The target is bacterial ribosomal RNA small subunit methyltransferase A.

Target sequence: MKAKKSYGQHFLVNESLARSIADAAIELSDKYPVLEIGPGKGVLTKYFYEKGMRFKSVESDLDMIEYLQSTFPDIDMHLIFKDILKLDLNDVFDEEFVLFGNFPYNISSQILFKMLDYKNKIPIMIGMFQKEVAERIIAFPGNKDYGILSVLVQAYYTGKIIFRVKPGSFNPPPRVDSAVIKLERKDKLTLDCNESLFKTIVKSTFNKRRKMIRNTLKSLIDDDEVLKDDFFTKRPEQLSLDDFVDLTNKIEPFISFK

Starting nanobody, numbered sequentially along the chain: DVQLVESGGGLVQPGGSLRLSCAASGFTENIFDMGWFRQAPGKEREFIGAIIWYFGVTYYAISERGRFTISRDNSKNTLYLQMNSLRPEDTAVYYCAAETFLDLGEPLGGDYQYWGQGTLVTVSS

Folding the sequences together gives this model.
Amino acid sequence: MKAKKSYGQHFLVNESLARSIADAAIELSDKYPVLEIGPGKGVLTKYFYEKGMRFKSVESDLDMIEYLQSTFPDIDMHLIFKDILKLDLNDVFDEEFVLFGNFPYNISSQILFKMLDYKNKIPIMIGMFQKEVAERIIAFPGNKDYGILSVLVQAYYTGKIIFRVKPGSFNPPPRVDSAVIKLERKDKLTLDCNESLFKTIVKSTFNKRRKMIRNTLKSLIDDDEVLKDDFFTKRPEQLSLDDFVDLTNKIEPFISFK
Amino acid sequence: DVQLVESGGGLVQPGGSLRLSCAASGFTENIFDMGWFRQAPGKEREFIGAIIWYFGVTYYAISERGRFTISRDNSKNTLYLQMNSLRPEDTAVYYCAAETFLDLGEPLGGDYQYWGQGTLVTVSS
């Protein structure tokens, strides 16, 4: 079975690591079913299957679906043949679930954004990412890795890296190190601001990193006088989550389509 | 090949309406953000507004006066600009642009990497 670049396939081949990663989800299995993204050849999936866990695995590669069907008797009840980005996660389980997987690296941020869309159903995510993406997700203000993903994910989730993984653990090996993150949903699922505007502000201010937010917000705001406050001399990488919430509230009265 | 193809331009009378379309094709990366720009004769290109594609969140430049509405059809990878109450000063070439997720699966923000060829809108009596 050969990996396909169009699907972003890197098959995990380190069995000891695979068991350790699967165990992180298994320890939650009494409370939550698991949605696995990208089972591939079932290296992680087999631990769920053998345990008799409540799980589903979503896969877009028909060759992988057929491989799993030939390898694991009665696996069909666990399989969803679909593109994860097009799957309505409300249709998967009637309850909260753990989002889990060795994510296709070319869509890893989109999987994170999908998690955010379904945060009311996803108390925990355990996922493998390229190391740089993983570090950005957990980065704090002032860190060189801090960016759009940091703010958007940390608005609703706290996280830590639980495993670091070298390219040699995959076939084909990716070009960079990988990391497994555990993300835990915060108790509060809302922000104290207009959440659509919040996303706009985060995206807009990080468009020109190392520039004052005054400069990046000029195109969006009717009244330049509000931008003269000293707060707007800060750069986006200096702003905490609370600062972005405050910024959103501060400029909302001045946005053309409020 | 990545392509952005605008359509729907043409001649319209003042007060009229047009709907522009931008069909996106050939992307090997997922689209993060798509936007509309315009360039009037002798002027610099001007940002109109955009949609953060994944979240469906629209935002508009301050020069826009609420006459324009951005929408999308996610299933067709198509961006729309509905323009109402058109005025002669809206005469311009209208461009579609896209920003994609890059190799690391992260939106970088900043510059739009892909641009259409533009569609001419002329508002004249």
């Amino acid at each position: 079975m050969k990996a396909k670049k169009s699907y972003g396939q890197h098959f995990l081949v380190n069995e000891s690591l695979a068991r350790s990663i699967a165990d992180a989800a298994i320890e939650l299995s009494d409370k939550y079913p698991v949605l696995e993204i990208g089972p591939g050849k079932g290296v992680l999936t087999k631990y769920f299957y053998e345990k008799g866990m409540r799980f589903k695995s979503v896969e877009s590669d028909l060759d992988m679906i057929e491989y799993l069907q030939s390898t694991f008797p009665d696996i069909d009840m666990h399989l969803i043949f679909k593109d994860i980005l097009k799957l309505d996660l409300n249709d998967v389980f009637d309850e909260e679930f753990v989002l889990f997987g060795n994510f296709p690296y070319n869509i890893s941020s989109q999987i994170l954004f999908k998690m955010l869309d379904y945060k009311n159903k996803i108390p925990i995510m355990i996922g493998m990412f390229q190391k740089e993406v993983a570090e950005r997700i957990i980065a704090f203000p002032g860190n060189k890795d801090y960016g759009i993903l940091s703010v958007l994910v940390q608005a609703y989730y706290t996280g830590k890296i639980i495993f670091r993984v070298k390219p040699g653990s995959f076939n084909p090996p990716p070009r960079v190190d990988s990391a497994v993150i555990k993300l835990e949903r915060k108790d509060k699922l809302t922000l104290d601001c207009n959440e659509s505007l919040f996303k706009t502000i985060v995206k807009s201010t990080f468009n020109k990193r190392r520039k004052m937010i005054r400069n990046t917000l000029k195109s969006l705001i009717d009244d330049d006088e509000v931008l003269k406050d000293d707060f707007f001399t800060k750069r986006p990488e200096q702003l905490s989550l609370d600062d972005f919430v405050d910024l959103t509230n501060k400029i909302e009265p001045f946005i053309s389509f409020k | 090949d990545v392509q952005l193809v605008e359509s729907g331009g043409g001649l319209v009378q003042p007060g009229g309406s047009l709907r522009l379309s931008c069909a996106a094709s050939g992307f090997t990366e997922n689209i993060f953000d798509m936007g509309w720009f315009r360039q009037a004769p002798g002027k610099e290109r001007e940002f109109i507004g955009a949609i953060i594609w994944y979240f469906g969140v629209t935002y508009y430049a301050i020069s826009e006066r609420g006459r324009f509405t951005i929408s999308r059809d996610n299933s067709k990878n198509t961006l729309y600009l509905q323009m109402n109450s058109l005025r002669p000063e809206d005469t311009a070439v209208y461009y579609c642009a896209a920003e994609t997720f890059l190799d690391l699966g992260e939106p970088l923000g900043g510059d739009y990497q892909y641009w259409g060829q533009g569609t001419l809108v002329t508002v004249s009596s």

All structures and binding changes here are computed predictions, not measurements.

The first mutant is G105L, in CDR3, where the binder's Gly105 makes a backbone hydrogen bond to target Ser109. Set against the starting sequence, it is predicted to be a stronger binder. The pose shifts, and Leu105 rests against target Tyr105 and Val133 while its backbone bonds to Arg136. The new side chain probably covers nonpolar surface that glycine cannot reach. This mutant becomes the parent sequence.

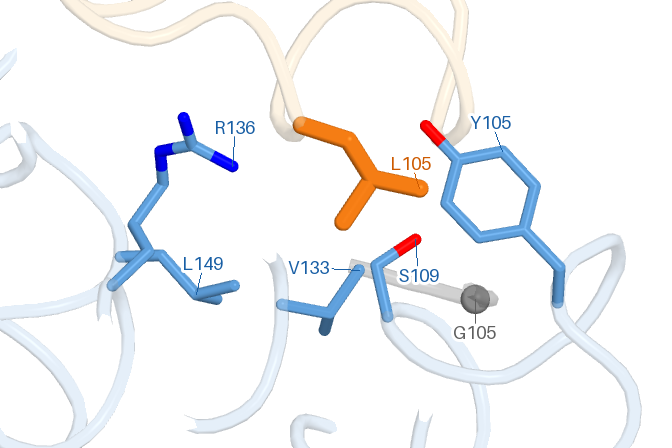
G105L near target Tyr105, Ser109, Val133 and Arg136, with the old residue in gray, the new in orange and the target's residues in blue. These views use one predicted model apiece and draw its polar contacts as dashes; the text follows the consensus of the predictions, so the two can differ.

D33Q/L104Y/G110Y replaces the binder's Asp33, salt-bridged to target Lys203, Leu104, which lies against target Phe113, and Gly110, which grazes target Phe206 and Asn207. The combination is a large predicted loss for binding. No reliable pose emerges, so the lost charge pair and crowding by the tyrosines are only possible causes. The parent sequence stays.

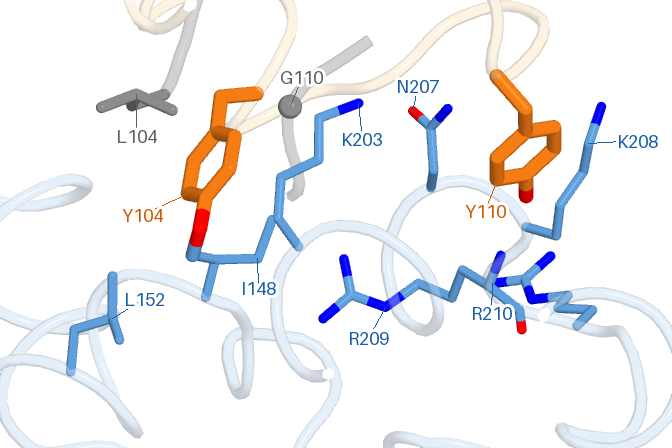
L104Y and G110Y, with target Ile148, Leu152, Lys203 and Asn207.

In L104Y/P107W/G109Y, the outgoing Leu104 and Pro107 contact target Phe113 and Arg136 respectively, and Gly109 brushes target Phe206. Compared with the parent sequence, the mutant is predicted to reduce affinity and is dropped. The pose shifts, all three aromatic rings make only marginal contact, and the binder's Leu105 leaves target Val133. The extra bulk seems to displace the loop without finding a pocket.

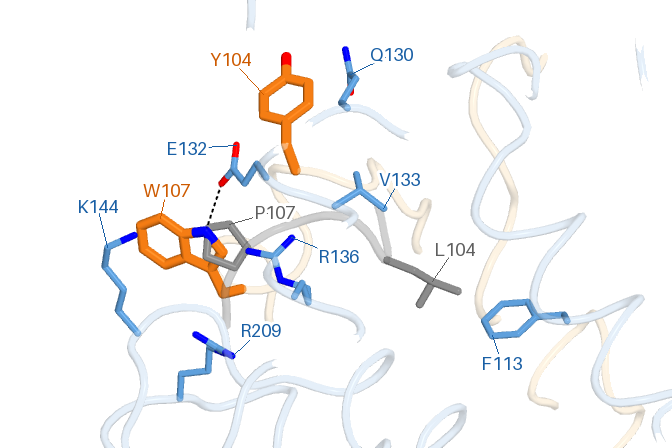
P107W and L104Y, with target Phe113, Glu132, Val133 and Arg136.

Y59F removes the hydroxyl from a CDR2 tyrosine that sits against target Thr200 and Leu220. The variant is modelled as about equivalent to the parent sequence as a binder. Phe59 keeps both contacts and reaches target Phe257, suggesting that the ring matters more than the hydroxyl in this background. Tyr59 is retained.

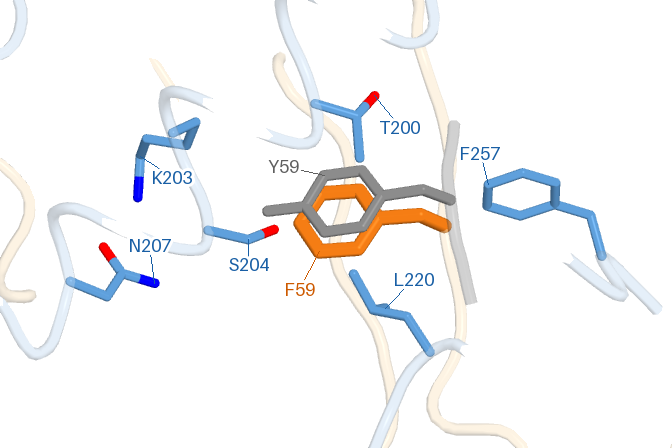
Y59F among target Thr200, Leu220 and Phe257.

D33W puts tryptophan in place of the CDR1 aspartate that pairs with target Lys203. This mutation is a large loss for computed binding and is discarded. The complex cannot be modelled with confidence, but the cost belongs to position 33 alone. A bulky neutral ring cannot form the salt bridge and may not fit the space.

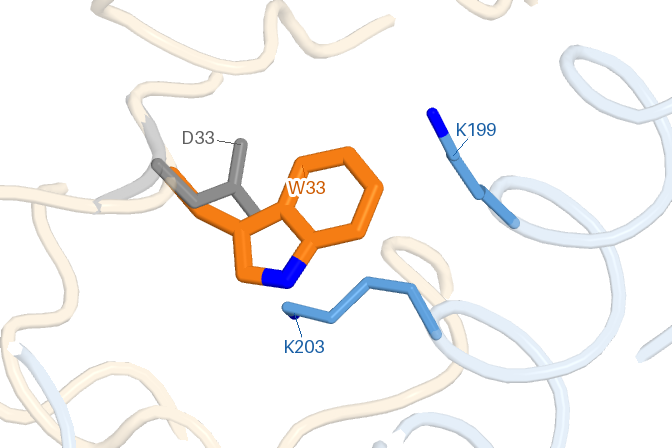
D33W overlaid on the parent pose, beside target Lys199 and Lys203.

D103S/L108N/Q113N alters three CDR3 residues: Leu108 leans on target Arg210, while Asp103 and Gln113 have no consistent partner. Relative to the parent sequence, it is predicted to enhance affinity. Asn108 only skims target Arg209, and Ser103 and Asn113 still lack steady contacts. Elsewhere, the binder's Leu105 gains target Ser108 and Ser109. The loop may settle differently, though the mutated residues' own contacts do not explain the gain. All three mutations are carried forward.

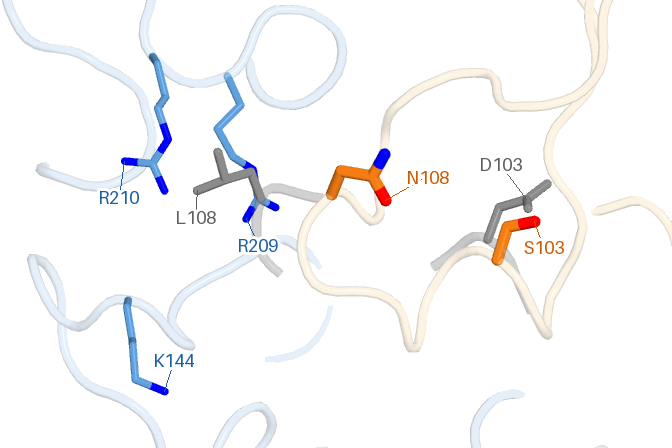
L108N and D103S, with target Lys144, Arg209 and Arg210.

F101T shrinks a CDR3 residue that touches target Ser109, Gln110 and Phe113. The variant is expected to bind about as well as the parent sequence. Thr101 preserves a backbone hydrogen bond to Ser109 and the contact with Phe113, and the backbone of the binder's Leu102 adds a bond to Ser109, which may offset the missing ring. Phe101 stays.

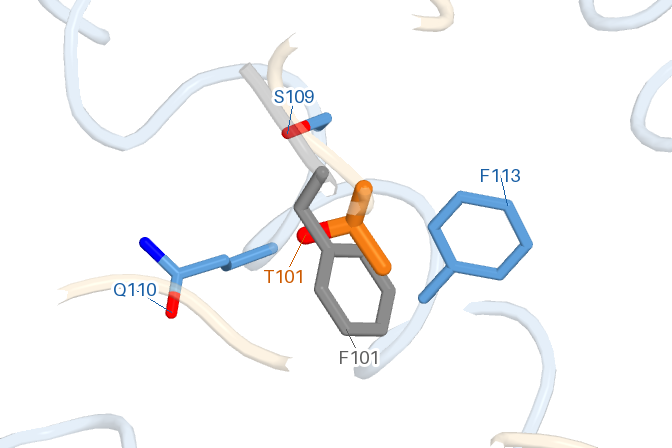
F101T next to target Ser109, Gln110 and Phe113.

I52D/G110L/Y112S changes two binder residues that meet target Lys203, Ile52 by packing and Gly110 by a backbone hydrogen bond, along with Tyr112, which contacts target Asn207. The set is a heavy predicted loss for binding and is not kept. There is no dependable pose to inspect. Burying a charge at 52 or adding bulk at 110 could each be responsible, as could removing the ring at 112.

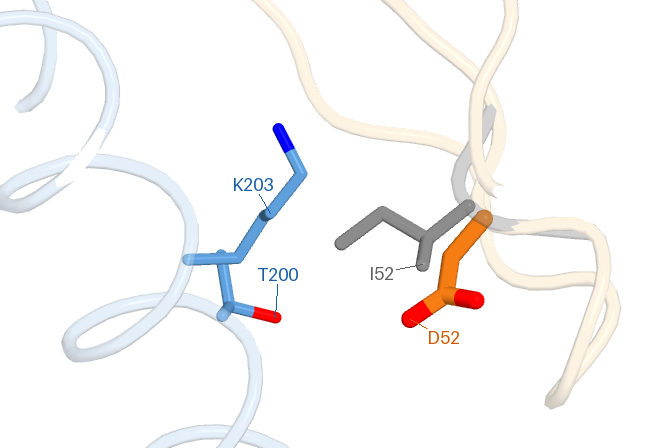
I52D overlaid on the parent pose, beside target Thr200 and Lys203.

Next is Y54H/E99Y/N108E. The binder's Tyr54 contacts target Phe113 and Asp117, hydrogen bonding to both, Glu99 forms a salt bridge with target Lys203, and Asn108 grazes target Arg209. Compared with the parent sequence, the mutant is predicted to raise affinity. His54 keeps the packing and the Asp117 bond, Tyr99 lies against Lys203, and Glu108 remains peripheral. The binder's Phe32 also gains target Ile148 and Leu152. Better nonpolar packing may outweigh the lost salt bridge, although no single mutation can be credited. All three enter the parent sequence.

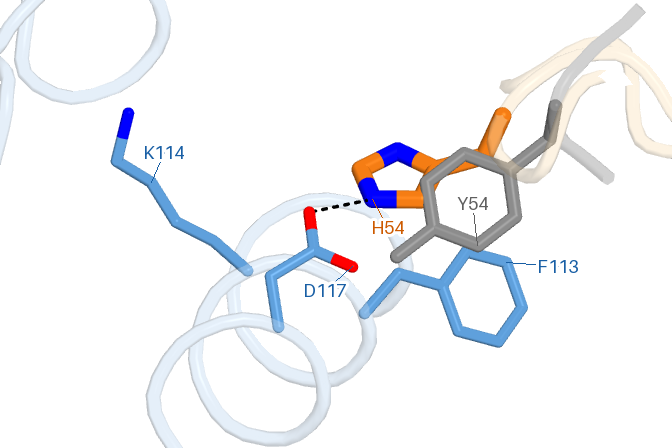
Y54H with target Phe113, Lys114 and Asp117.

N30T/F32D/G109V replaces Asn30, which meets target Ser109 and Gln110, Phe32, nestled among target Phe113, Ile148, Leu152 and Lys203, and Gly109, at the edge of target Phe206 and Arg209. Set against the parent sequence, the variant is a far weaker predicted binder and is rejected. Its pose is uncertain. A likely cause is the carboxylate at 32, which would have to shed water to enter a largely hydrophobic site.

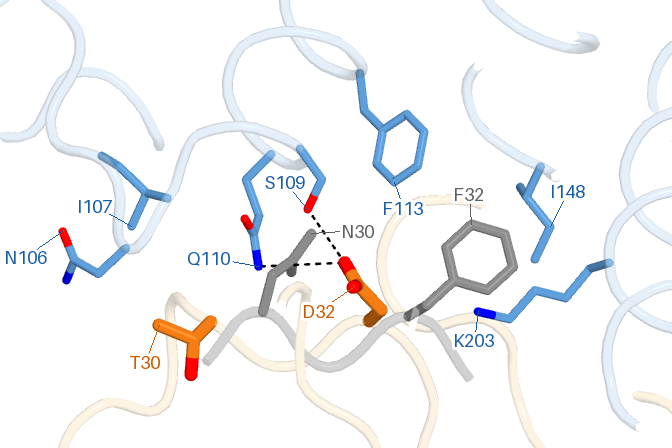
F32D and N30T, with target Ser109, Gln110, Phe113, Ile148 and Lys203.

H54Y/F101L/P107D restores tyrosine where His54 meets target Phe113 and Asp117. It also replaces Phe101, now against target Phe113 and Ile148, and Pro107, loosely beside target Arg136. This is a large loss for modelled binding, so the parent sequence stands. Tyr54 keeps the histidine's partners, Leu101 touches target Ser109, Gln110 and Phe113, and Asp107 forms no salt bridge with Arg136. The binder's Asn30 loses its bond to Ser109. These modest changes hardly account for the drop; removing proline may loosen CDR3.

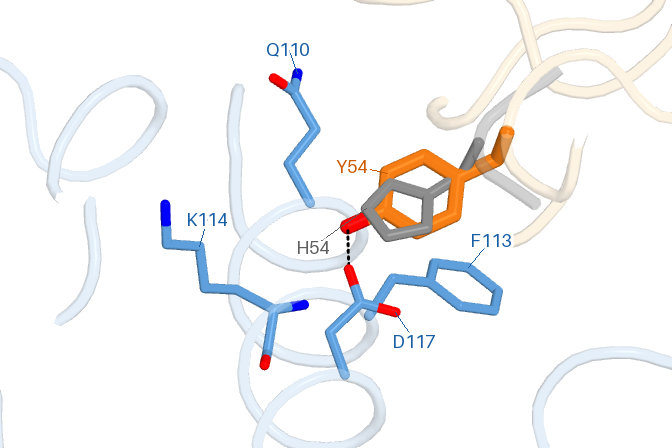
H54Y with target Gln110, Phe113, Lys114 and Asp117.

F32W enlarges the CDR1 ring held among target Phe113, Ile148, Leu152 and Lys203. Compared with the parent sequence, it is predicted to reduce affinity sharply. Trp32 touches the same residues, so the contacts alone give no explanation. The site may suit a phenyl ring and accept the larger indole only with strain. Phe32 is kept.

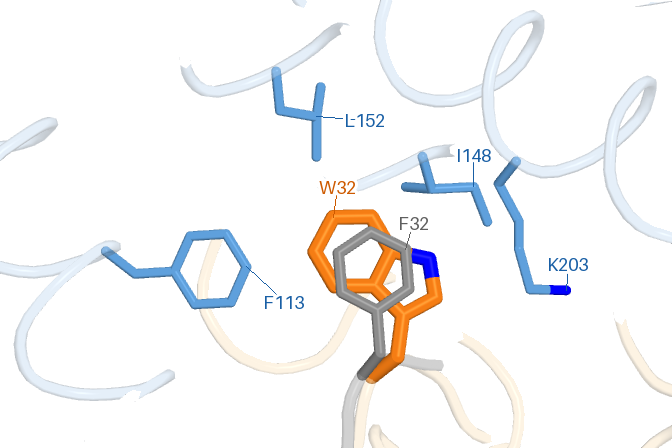
F32W among target Phe113, Ile148, Leu152 and Lys203.

In I52V/G109S/G110K, the outgoing Ile52 contacts target Lys199, Gly109 brushes target Phe206 and Arg209, and Gly110 shares a backbone hydrogen bond with Phe206. The variant is computed to be a much weaker binder than the parent sequence and is set aside. No trustworthy pose results. The glycines may permit a turn that other residues resist, and a lysine would be unwelcome near target Lys208, Arg209 and Arg210.

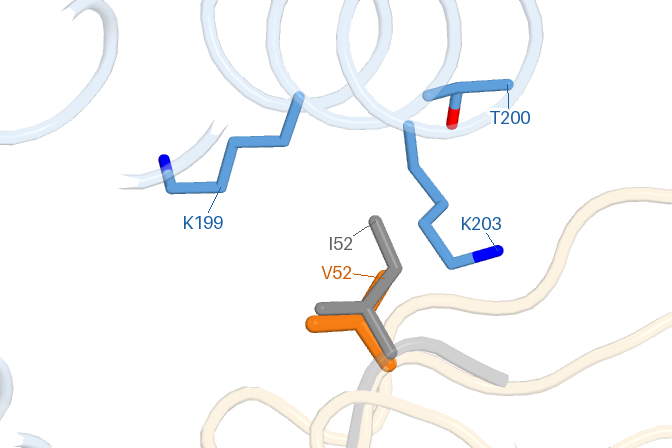
I52V overlaid on the parent pose, beside target Lys199, Thr200 and Lys203.

H54R/S103G/E108N exchanges His54, the partner of target Phe113 and Asp117, Ser103, which has no stable contact, and Glu108, just within reach of target Arg209. Together they are a major predicted loss for binding, and none is adopted. Arg54 forms a salt bridge with Asp117, but the binder's Asn30 loses target Ser109 and Gln110, and Phe32 loses target Ile148. The new charge pair apparently cannot make up for a less well seated CDR1.

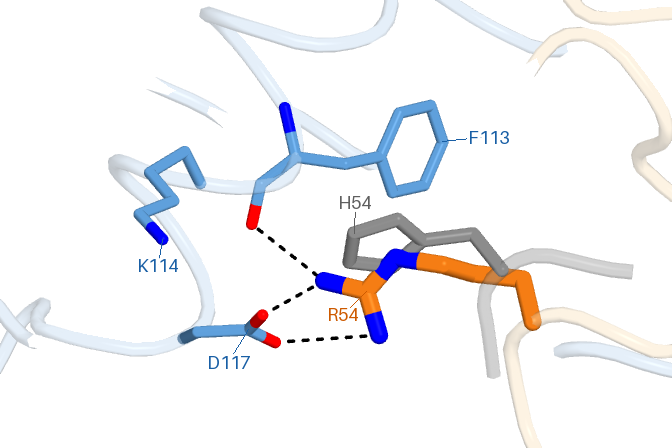
H54R with target Phe113, Lys114 and Asp117.

E108P changes only the CDR3 glutamate that skims target Arg209. Relative to the parent sequence, it is predicted to enhance affinity. Pro108 fits against target Phe206, Arg210 and Glu237. The binder's Leu105 and Pro107 close in on target Arg136, and Tyr112 hydrogen bonds to target Lys203. Proline probably supplies a compact packing surface while holding the loop in a favorable shape. It joins the parent sequence.

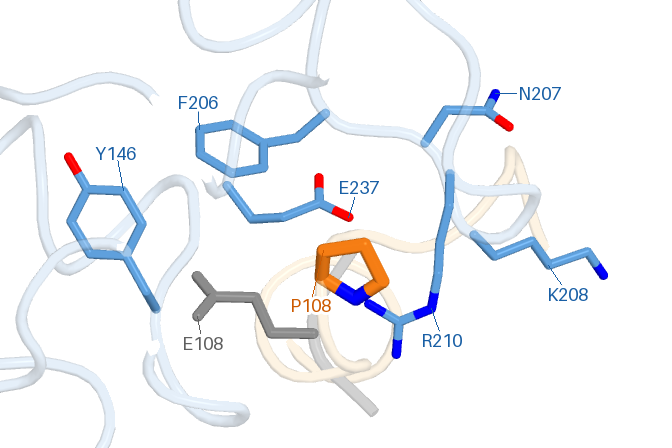
E108P with target Phe206, Arg210 and Glu237, the earlier binder overlaid on the new pose.

I52L/V57Q/L104I replaces binder residues that rest on target Lys199, Ser196 and Ile148, respectively. Against the parent sequence, this variant is a far weaker predicted binder and is dropped. Leu52 adds target Thr200 and Lys203, and Gln57 hydrogen bonds to Ser196, but Ile104 has no steady contact and Leu105 loses its packing against target Arg136. Branching next to the backbone at 104 may disturb CDR3, though that mutation is not tested alone.

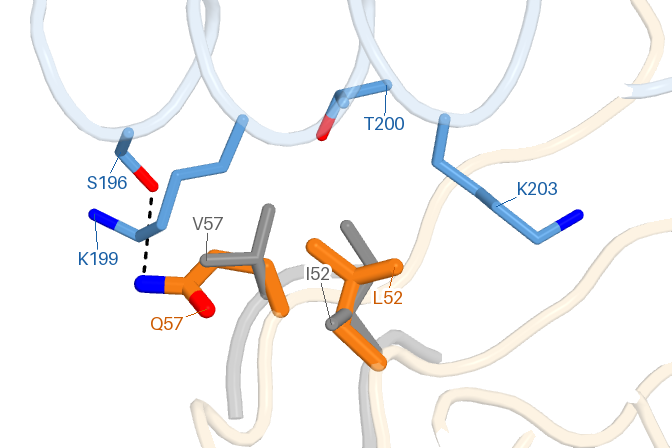
I52L and V57Q, with target Ser196, Lys199, Thr200 and Lys203.

N30T/Y99E/G110W alters Asn30, hydrogen bonded to target Gln110, Tyr99, which lies against target Lys203, and Gly110, lightly touching target Asn207 and Lys208. The combination is a large predicted loss for binding, leaving the parent sequence unchanged. Thr30 keeps the hydrogen bond, Glu99 regains its salt bridge, and Trp110 bonds to Asn207 backbone to backbone. However, the binder's Phe32 loses target Ile148 and Leu152, and Ile52 loses target Lys199. The polar gains seem a poor trade for that packing.

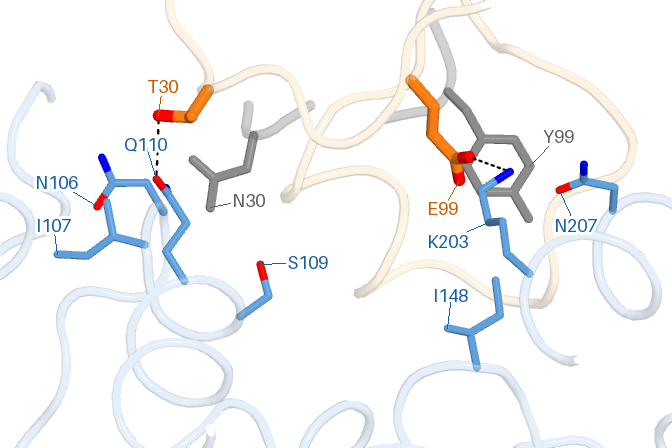
N30T and Y99E, with target Ser109, Gln110, Ile148 and Lys203.

The best design is the parent sequence established by E108P. It differs from the start by Y54H/E99Y/D103S/G105L/L108P/Q113N and is predicted to bind far better, with a confidently modelled interface.

Final sequence: DVQLVESGGGLVQPGGSLRLSCAASGFTENIFDMGWFRQAPGKEREFIGAIIWHFGVTYYAISERGRFTISRDNSKNTLYLQMNSLRPEDTAVYYCAAYTFLSLLEPPGGDYNYWGQGTLVTVSS

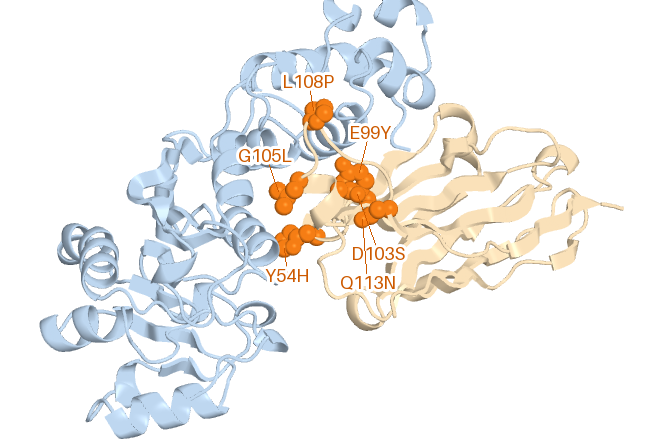
The whole final complex, with the target in pale blue, the binder in pale orange and the side chains that differ from the start as orange spheres.

The predictions favor a binder that covers the target's hydrophobic patch of Phe113, Ile148 and Leu152 while surrounding nearby Lys203. That means phenylalanine at binder position 32 and aspartate at 33 for the salt bridge, with tryptophan strongly disfavored at both. His54 against target Phe113 and Asp117, and Tyr99 against Lys203, are favored as part of a group. In CDR3, single mutations support leucine at 105, against target Val133 and Arg136, and proline at 108, against target Phe206, Arg210 and Glu237. Where tested, binder position 59 accepts tyrosine or phenylalanine, and 101 accepts phenylalanine or threonine.

On the weaker evidence of combined mutations, the predictions also favor keeping the binder's Asn30, Ile52, Leu104, Pro107, Gly109 and Gly110. They argue against a charge at 32, against side chains on the glycine pair, and against new polar contacts that come at the expense of packing around Phe32 and Leu105.